# A nanobody against Mb2227c, one swap at a time

A phenylalanine on a strand of Protein Mb2227c, from Mycobacterium bovis, offers a binder both an aromatic ring to lean on and a backbone to hydrogen-bond with. The starting nanobody meets it with CDR2, while CDR1 lies against a helix and CDR3 reaches a charged loop.

Target sequence: MTVQNEPSAKTHGVILTEAAAAKAKSLLDQEGRDDLALRIAVQPGGCAGLRYNLFFDDRTLDGDQTAEFGGVRLIVDRMSAPYVEGASIDFVDTIEKQGFTIDNPNATGSCACGDSFN

Starting nanobody: QVQLQESGGGLVQPGGSLRLSCAASGFTIAMYNMYWVRQAPEKGLEWVSTIEGLLGNPYYKDSVKGRFTVSRDNAKNTLYLQMNSLKPEDAAQYYCATLIEEGGRDVPYRGQGTQVTVSS

A model of the two together, with the target as the first chain:
Amino acid sequence: MTVQNEPSAKTHGVILTEAAAAKAKSLLDQEGRDDLALRIAVQPGGCAGLRYNLFFDDRTLDGDQTAEFGGVRLIVDRMSAPYVEGASIDFVDTIEKQGFTIDNPNATGSCACGDSFN
Amino acid sequence: QVQLQESGGGLVQPGGSLRLSCAASGFTIAMYNMYWVRQAPEKGLEWVSTIEGLLGNPYYKDSVKGRFTVSRDNAKNTLYLQMNSLKPEDAAQYYCATLIEEGGRDVPYRGQGTQVTVSS
């Protein structure tokens, strides 16, 4: 007798590292906005045609895929999901950069301007 | 309550440098895109620079690229604009600004500005 298990929620293949989850959680706590989730999206832009957008969002759209990391909900919209599958969101705090970074194995190239991908 | 206060303007000779500061309160600057805009007499507002909130990437108007540097100190909740090689056309009132998500819409905030004057 096979028991069919269903996922409890829509999921996606984007991860939030421990450092990124901790930082995002601290920002949300500092702002007192537990209504927000972290959203990664791909939007038109740059010479390669596509650009990342990473922001906190209080909206839910049809087809959103959601996963949770360290108390932070990470949302990928339906249209962006194929472009960011397998990507990792990290946080760096170095002399040269303080901020979130995205490592996307699906990116096959970037334009000469350095801020877009295909 | 959201407040933005610019400082660091002044009079400088062409080729000189100034560093503008924007002290923010009532919100966390690391969460939101922050902007520098400027307005010369009898002109509209002109975008100068952006620093993305979470990703931290800087962007610049072409005419200031290589001369201006936007940065921030998240621990002090303060945005900066380092302005080098200043030209007379850079003279303007400089403002910092942001958009904050409130009730499903972006609400604009802007400080009172700081004056930059470039003359020989």

All structures and outcomes here come from comparing computed models, and none is measured. Residues are numbered sequentially along each chain, without an antibody numbering scheme. Each step makes one swap in the best design so far.

Step 1. Problem: Can the L55I variant, altered in CDR2, out-bind the starting design? Solution: No, it is predicted to tie. Binder L55 rests against target L54, F100 and I102, and its backbone hydrogen-bonds to target K97. Isoleucine keeps the K97 bond and the L54 contact but loses the rest, while binder N74 gains a hydrogen bond to target Q98. The loss and gain may offset each other. L55 stays.

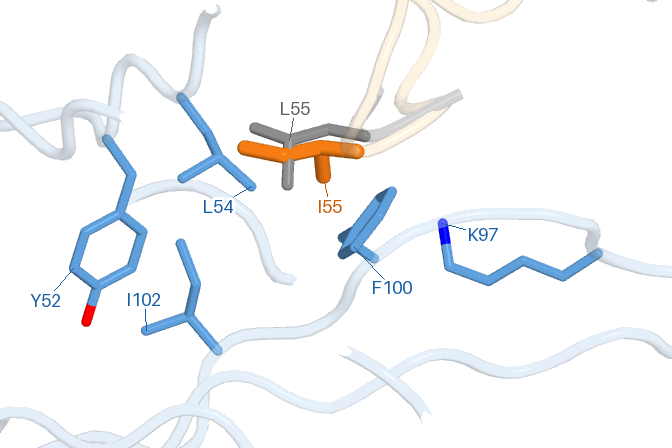
L55I beside target Y52, L54, K97, F100 and I102, with the old side chain gray, the new one orange and target residues blue. Each close-up shows one of several predicted models, with close polar atoms joined by dashes; the text goes by what most predictions agree on, which may be fewer bonds.

Step 2. Problem: Predict the direction in which G104Y, in CDR3, shifts affinity. Solution: Neither direction; predicted affinity is about the same. The glycine only grazes target D58 and R59, whereas tyrosine settles against both. Extra contact with these charged loop residues seems to be worth little in itself, and G104 is kept.

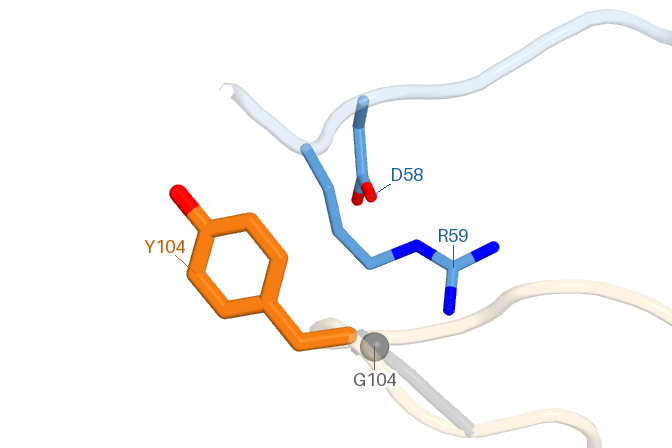
G104Y with target D58 and R59.

Step 3. Problem: How does M31L, in CDR1, change affinity for the target? Solution: It is predicted to lower it. Binder M31 lies against target L27 and E31 on the helix and F56 on a strand. Leucine touches the same residues, so the contacts do not explain the drop. Its shape may simply suit this space less well. M31 stays.

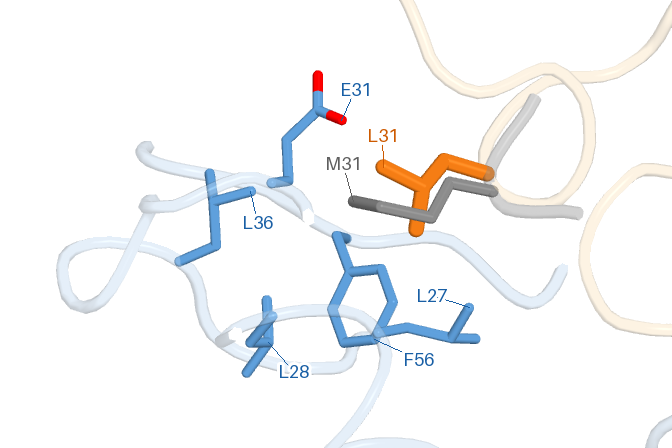
M31L among target L27, L28, E31, L36 and F56.

Step 4. Problem: Judge the T28I variant, in CDR1: does binding drop? Solution: No, predicted binding climbs. Threonine hydrogen-bonds to target E31 through both side chain and backbone. Isoleucine keeps the backbone bond and trades the other for packing against target Q30 and E31. Covering the carbon-rich stems of these polar helix residues appears to be worth more than the hydroxyl's bond. T28I is carried forward.

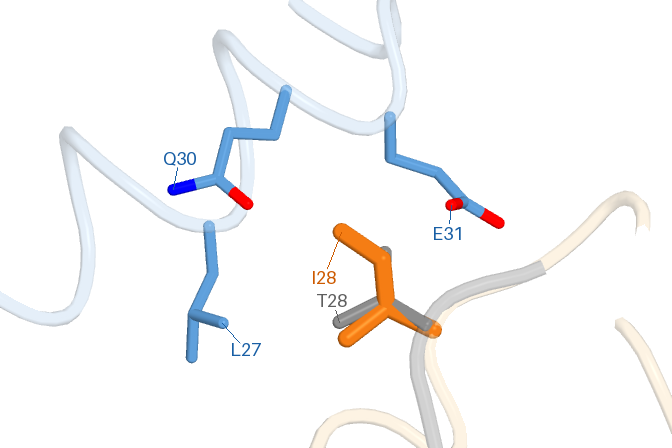
T28I next to target L27, Q30 and E31.

Step 5. Problem: Can the E101R variant, altered in CDR3, out-bind the best design so far? Solution: Yes, it is predicted to. Binder E101 forms a salt bridge with target R59 but sits close to the like charges of target D57 and D58. Arginine reverses the arrangement, bridging to D57 and D58 while lying against the positive R59. The backbone bond to target R33 survives. Matching the aspartates probably outweighs the repulsion from R59, and E101R joins T28I.

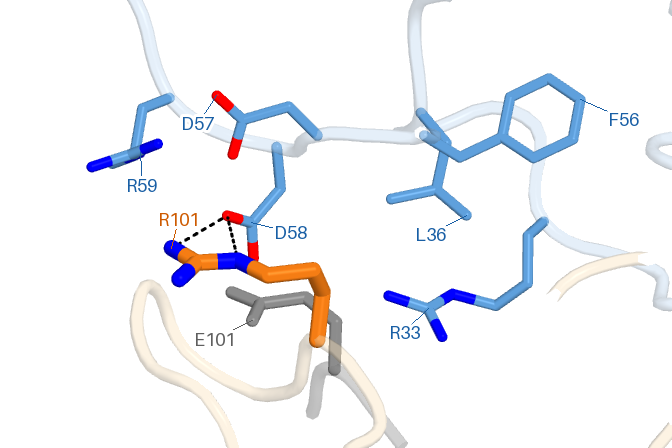
E101R with target R33, D57, D58 and R59.

Step 6. Problem: With I28 and R101 in the binder, predict which way M31L shifts affinity. Solution: Downward; affinity is expected to drop. Leucine again meets target L27, E31 and F56, just as methionine does. The penalty persists after changes in CDR1 and CDR3, which suggests that its cause is local to this position. The swap is set aside.

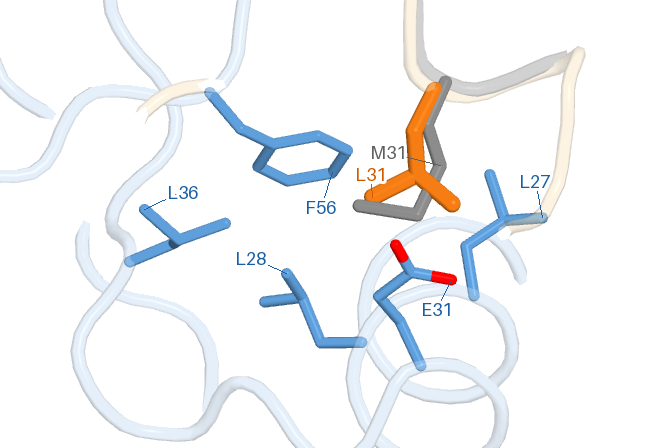
M31L near target L27, E31 and F56.

Step 7. Problem: How does N57Y, in CDR2, change affinity? Solution: It leaves modelled affinity about unchanged. Asparagine hydrogen-bonds to target D115. Tyrosine instead bonds to the backbone of target G114 and lies against G114 and D115, and binder Y59 also comes to rest on D115. One way of holding this loop seems as good as the other, so N57 remains.

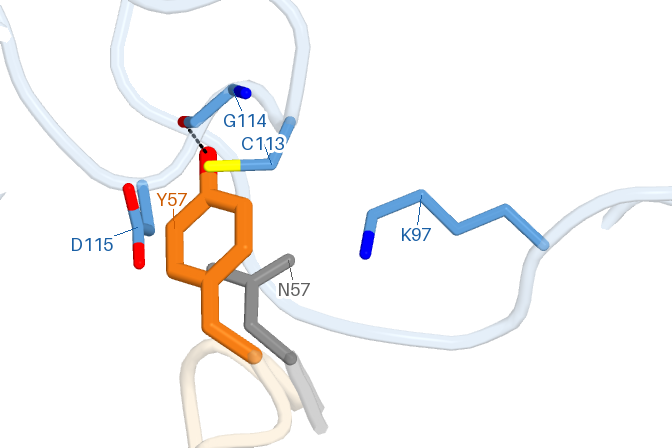
N57Y with target K97, C113, G114 and D115.

Step 8. Problem: Judge the G56A variant, in CDR2: does binding drop? Solution: No, it climbs in the prediction. Glycine has no lasting contact with the target, and alanine only brushes target K97, Q98 and G99. Elsewhere, however, binder N57 gains a hydrogen bond to target K97, and binder framework residue N74 gains one to target Q98. Alanine allows fewer backbone conformations than glycine, so it may steady the loop in a way that helps other residues engage. G56A is carried forward.

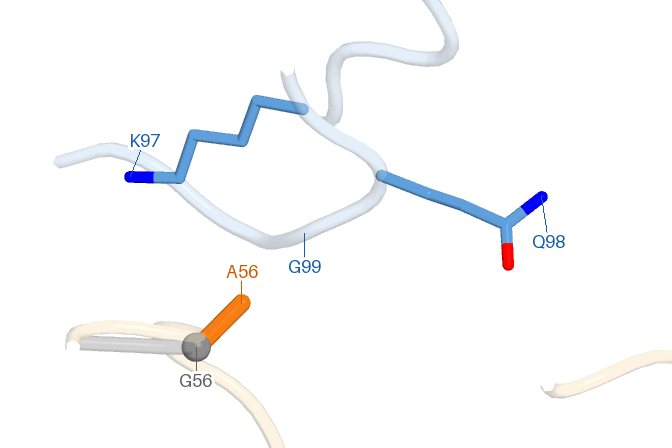
G56A beside target K97, Q98 and G99.

Step 9. Problem: Can the R101Y variant out-bind the best design so far? Solution: No, it is predicted to fall far short. Binder R101 forms salt bridges with target D57 and D58 and a backbone bond to target R33. Tyrosine gives up all of these and merely leans on target R59. The backbone bonds from binder I28 to target E31 and from binder G104 to target D58 also disappear. Arginine thus outranks both glutamate and tyrosine, probably because its positive charge anchors CDR3. R101 stays.

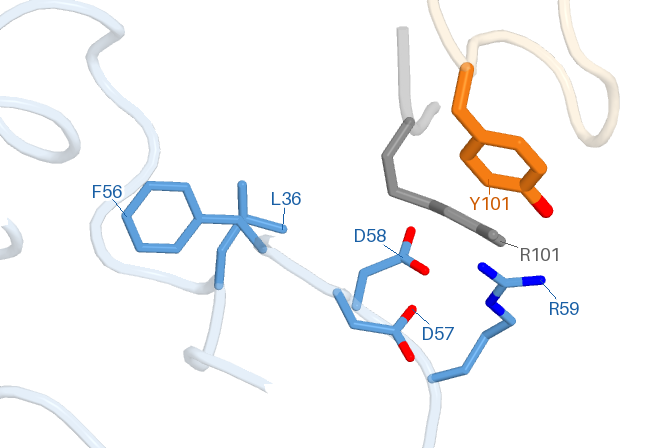
R101Y with target L36, F56, D57, D58 and R59.

Step 10. Problem: Predict the direction in which G104H shifts affinity. Solution: Neither; affinity is expected to stay level. In the current design, binder G104 hydrogen-bonds through its backbone to target D58. Histidine preserves that bond and adds a side-chain bond and packing with the same aspartate. As with tyrosine here, more contact brings no clear gain, perhaps because D58 must shed water to make it. G104 is retained.

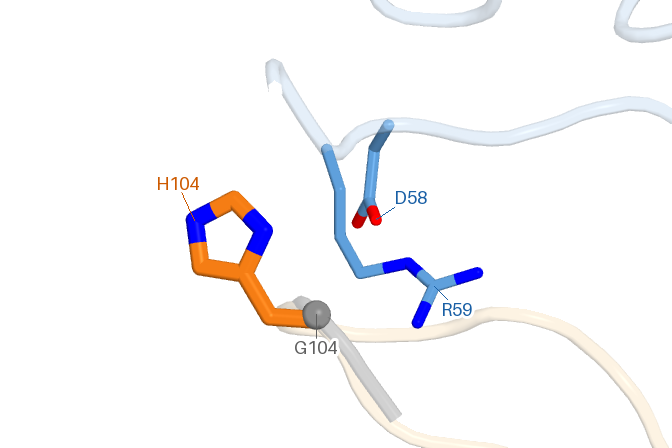
G104H beside target D58 and R59.

Step 11. Problem: How does Y59N, in CDR2, change affinity? Solution: It makes little difference to predicted affinity. Binder Y59 hydrogen-bonds to target D115, while the shorter asparagine finds no consistent partner on the target. That bond therefore seems dispensable, as is common where water can take a partner's place. With nothing gained, Y59 stays.

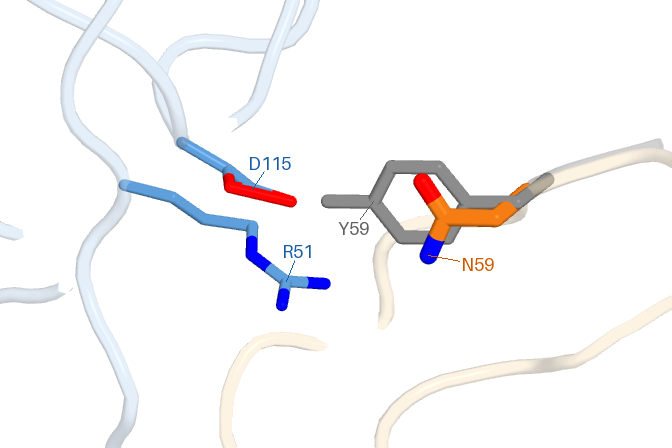
Y59N with target R51 and D115.

Step 12. Problem: Judge M31L now that the binder also carries A56: does binding drop? Solution: Yes, computed binding drops. Leucine retains methionine's contacts with target L27, E31 and F56, but binder N74 loses its hydrogen bond to target Q98. That loss is unlikely to be the whole cause, since leucine also does worse in designs that lack the bond. M31 is kept.

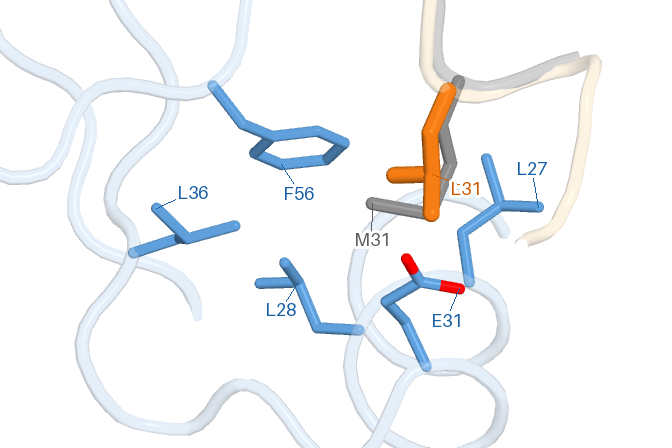
M31L alongside target L27, L28, E31, L36 and F56.

Step 13. Problem: Can the Y32H variant, altered in CDR1, out-bind the best design so far? Solution: No, the prediction is a tie. Tyrosine hydrogen-bonds to target E31, and histidine does likewise while also pressing against it. Either polar ring appears able to serve this glutamate, and Y32 remains.

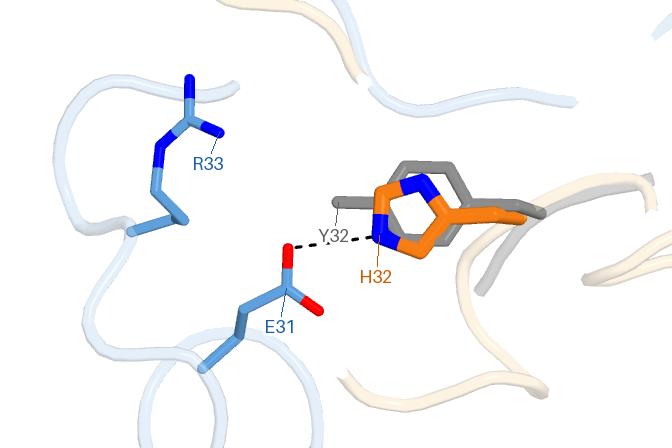
Y32H with target E31 and R33.

Step 14. Problem: Predict which way G103A, in CDR3, shifts affinity. Solution: Neither way; modelled affinity hardly moves. Glycine and alanine make the same backbone hydrogen bond to target D58, and the added methyl group gains no contact. Unlike the same swap at binder position 56, this one brings no new bonds elsewhere. G103 stays.

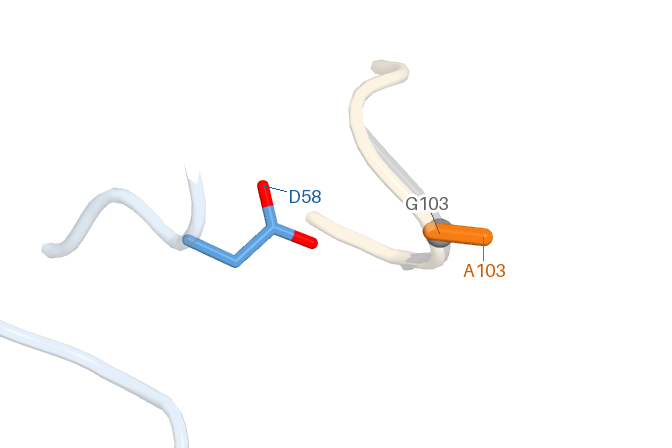
G103A next to target D58.

Step 15. Problem: How does L54Y, in CDR2, change affinity? Solution: It is predicted to lower it sharply. Binder L54 nestles among target L54, F55, F56 and F100, and its backbone pairs with that of F100. With tyrosine, the nanobody cannot be placed reliably on the target, so there are no new contacts to interpret. A plausible reading is that the larger ring and its hydroxyl do not fit this hydrophobic patch. The leucine is kept.

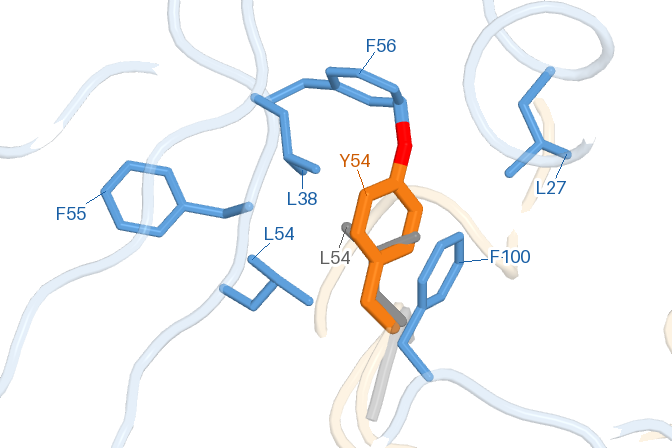
Binder L54Y among target L27, L38, L54, F55, F56 and F100.

Step 16. Problem: Judge the M31I variant: does binding drop? Solution: No, it is expected to hold steady. Like methionine and leucine, isoleucine touches target L27, E31 and F56. Since isoleucine is also branched, branching alone cannot account for leucine's penalty. Where the branch sits may matter, though the contacts do not distinguish them. M31 stays.

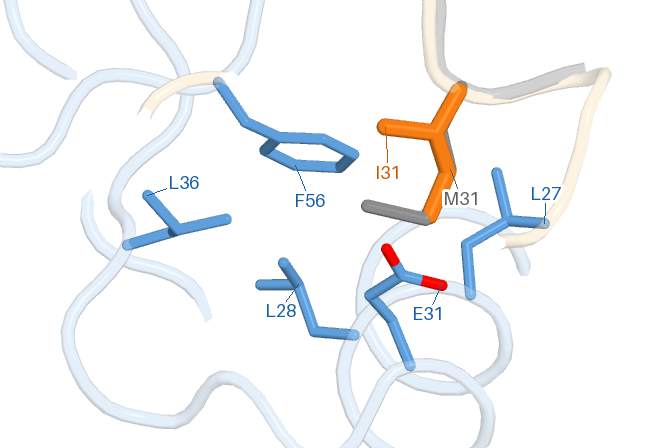
M31I among target L27, L28, E31, L36 and F56.

Step 17. Problem: Can the M31D variant out-bind the best design so far? Solution: No, its predicted binding is far weaker. Aspartate still touches target F56, but it loses methionine's packing against target L27 and E31 and brings a negative charge close to that glutamate. Binder Y32 gains contact with E31 without rescuing the design. Repulsion and lost hydrophobic contact probably both contribute, and the swap is dropped.

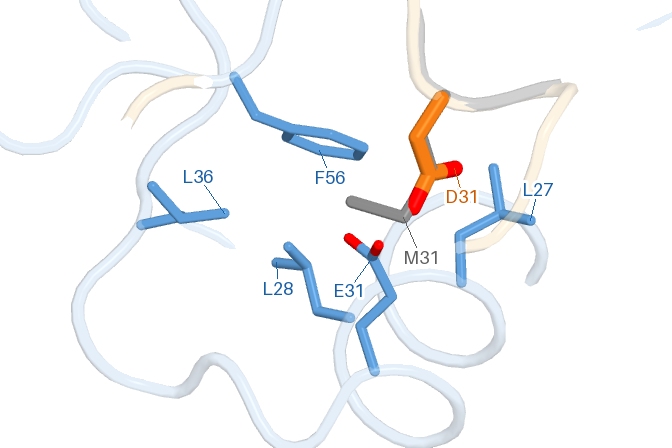
M31D near target L27, E31 and F56.

The best design overall carries T28I/G56A/E101R. Its modelled interface is confident, and it is predicted to bind far better than the start.

Final nanobody: QVQLQESGGGLVQPGGSLRLSCAASGFIIAMYNMYWVRQAPEKGLEWVSTIEGLLANPYYKDSVKGRFTVSRDNAKNTLYLQMNSLKPEDAAQYYCATLIREGGRDVPYRGQGTQVTVSS

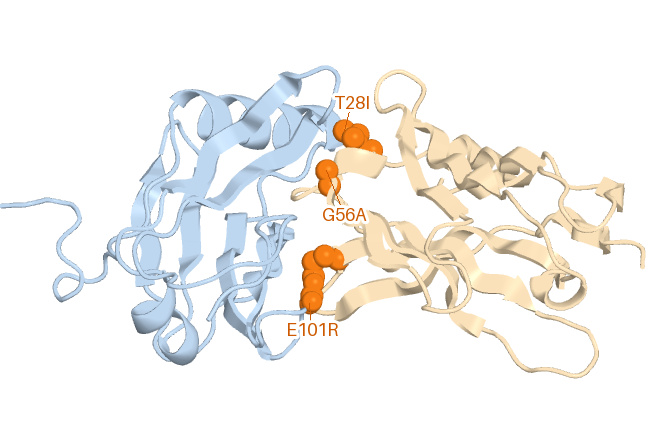
The whole final complex, with the target pale blue, the binder pale orange and the side chains of T28I/G56A/E101R as orange spheres.

The predictions favor an interface carried by binder positions 54, 31 and 101. Position 54 wants leucine against the hydrophobic strand residues around target F100, with its backbone paired to the target's. Position 31 wants methionine or isoleucine against target L27, E31 and F56. Position 101 wants a positive side chain, here arginine, facing target D57 and D58. Isoleucine at binder position 28 adds useful packing along the helix, and alanine at 56 seems to help by positioning other residues.

The swaps tried at binder positions 32, 55, 57, 59, 103 and 104 make little predicted difference, even when they add contacts. What the predictions advise against is tyrosine at 54, leucine or especially aspartate at 31, and giving up the positive charge at 101.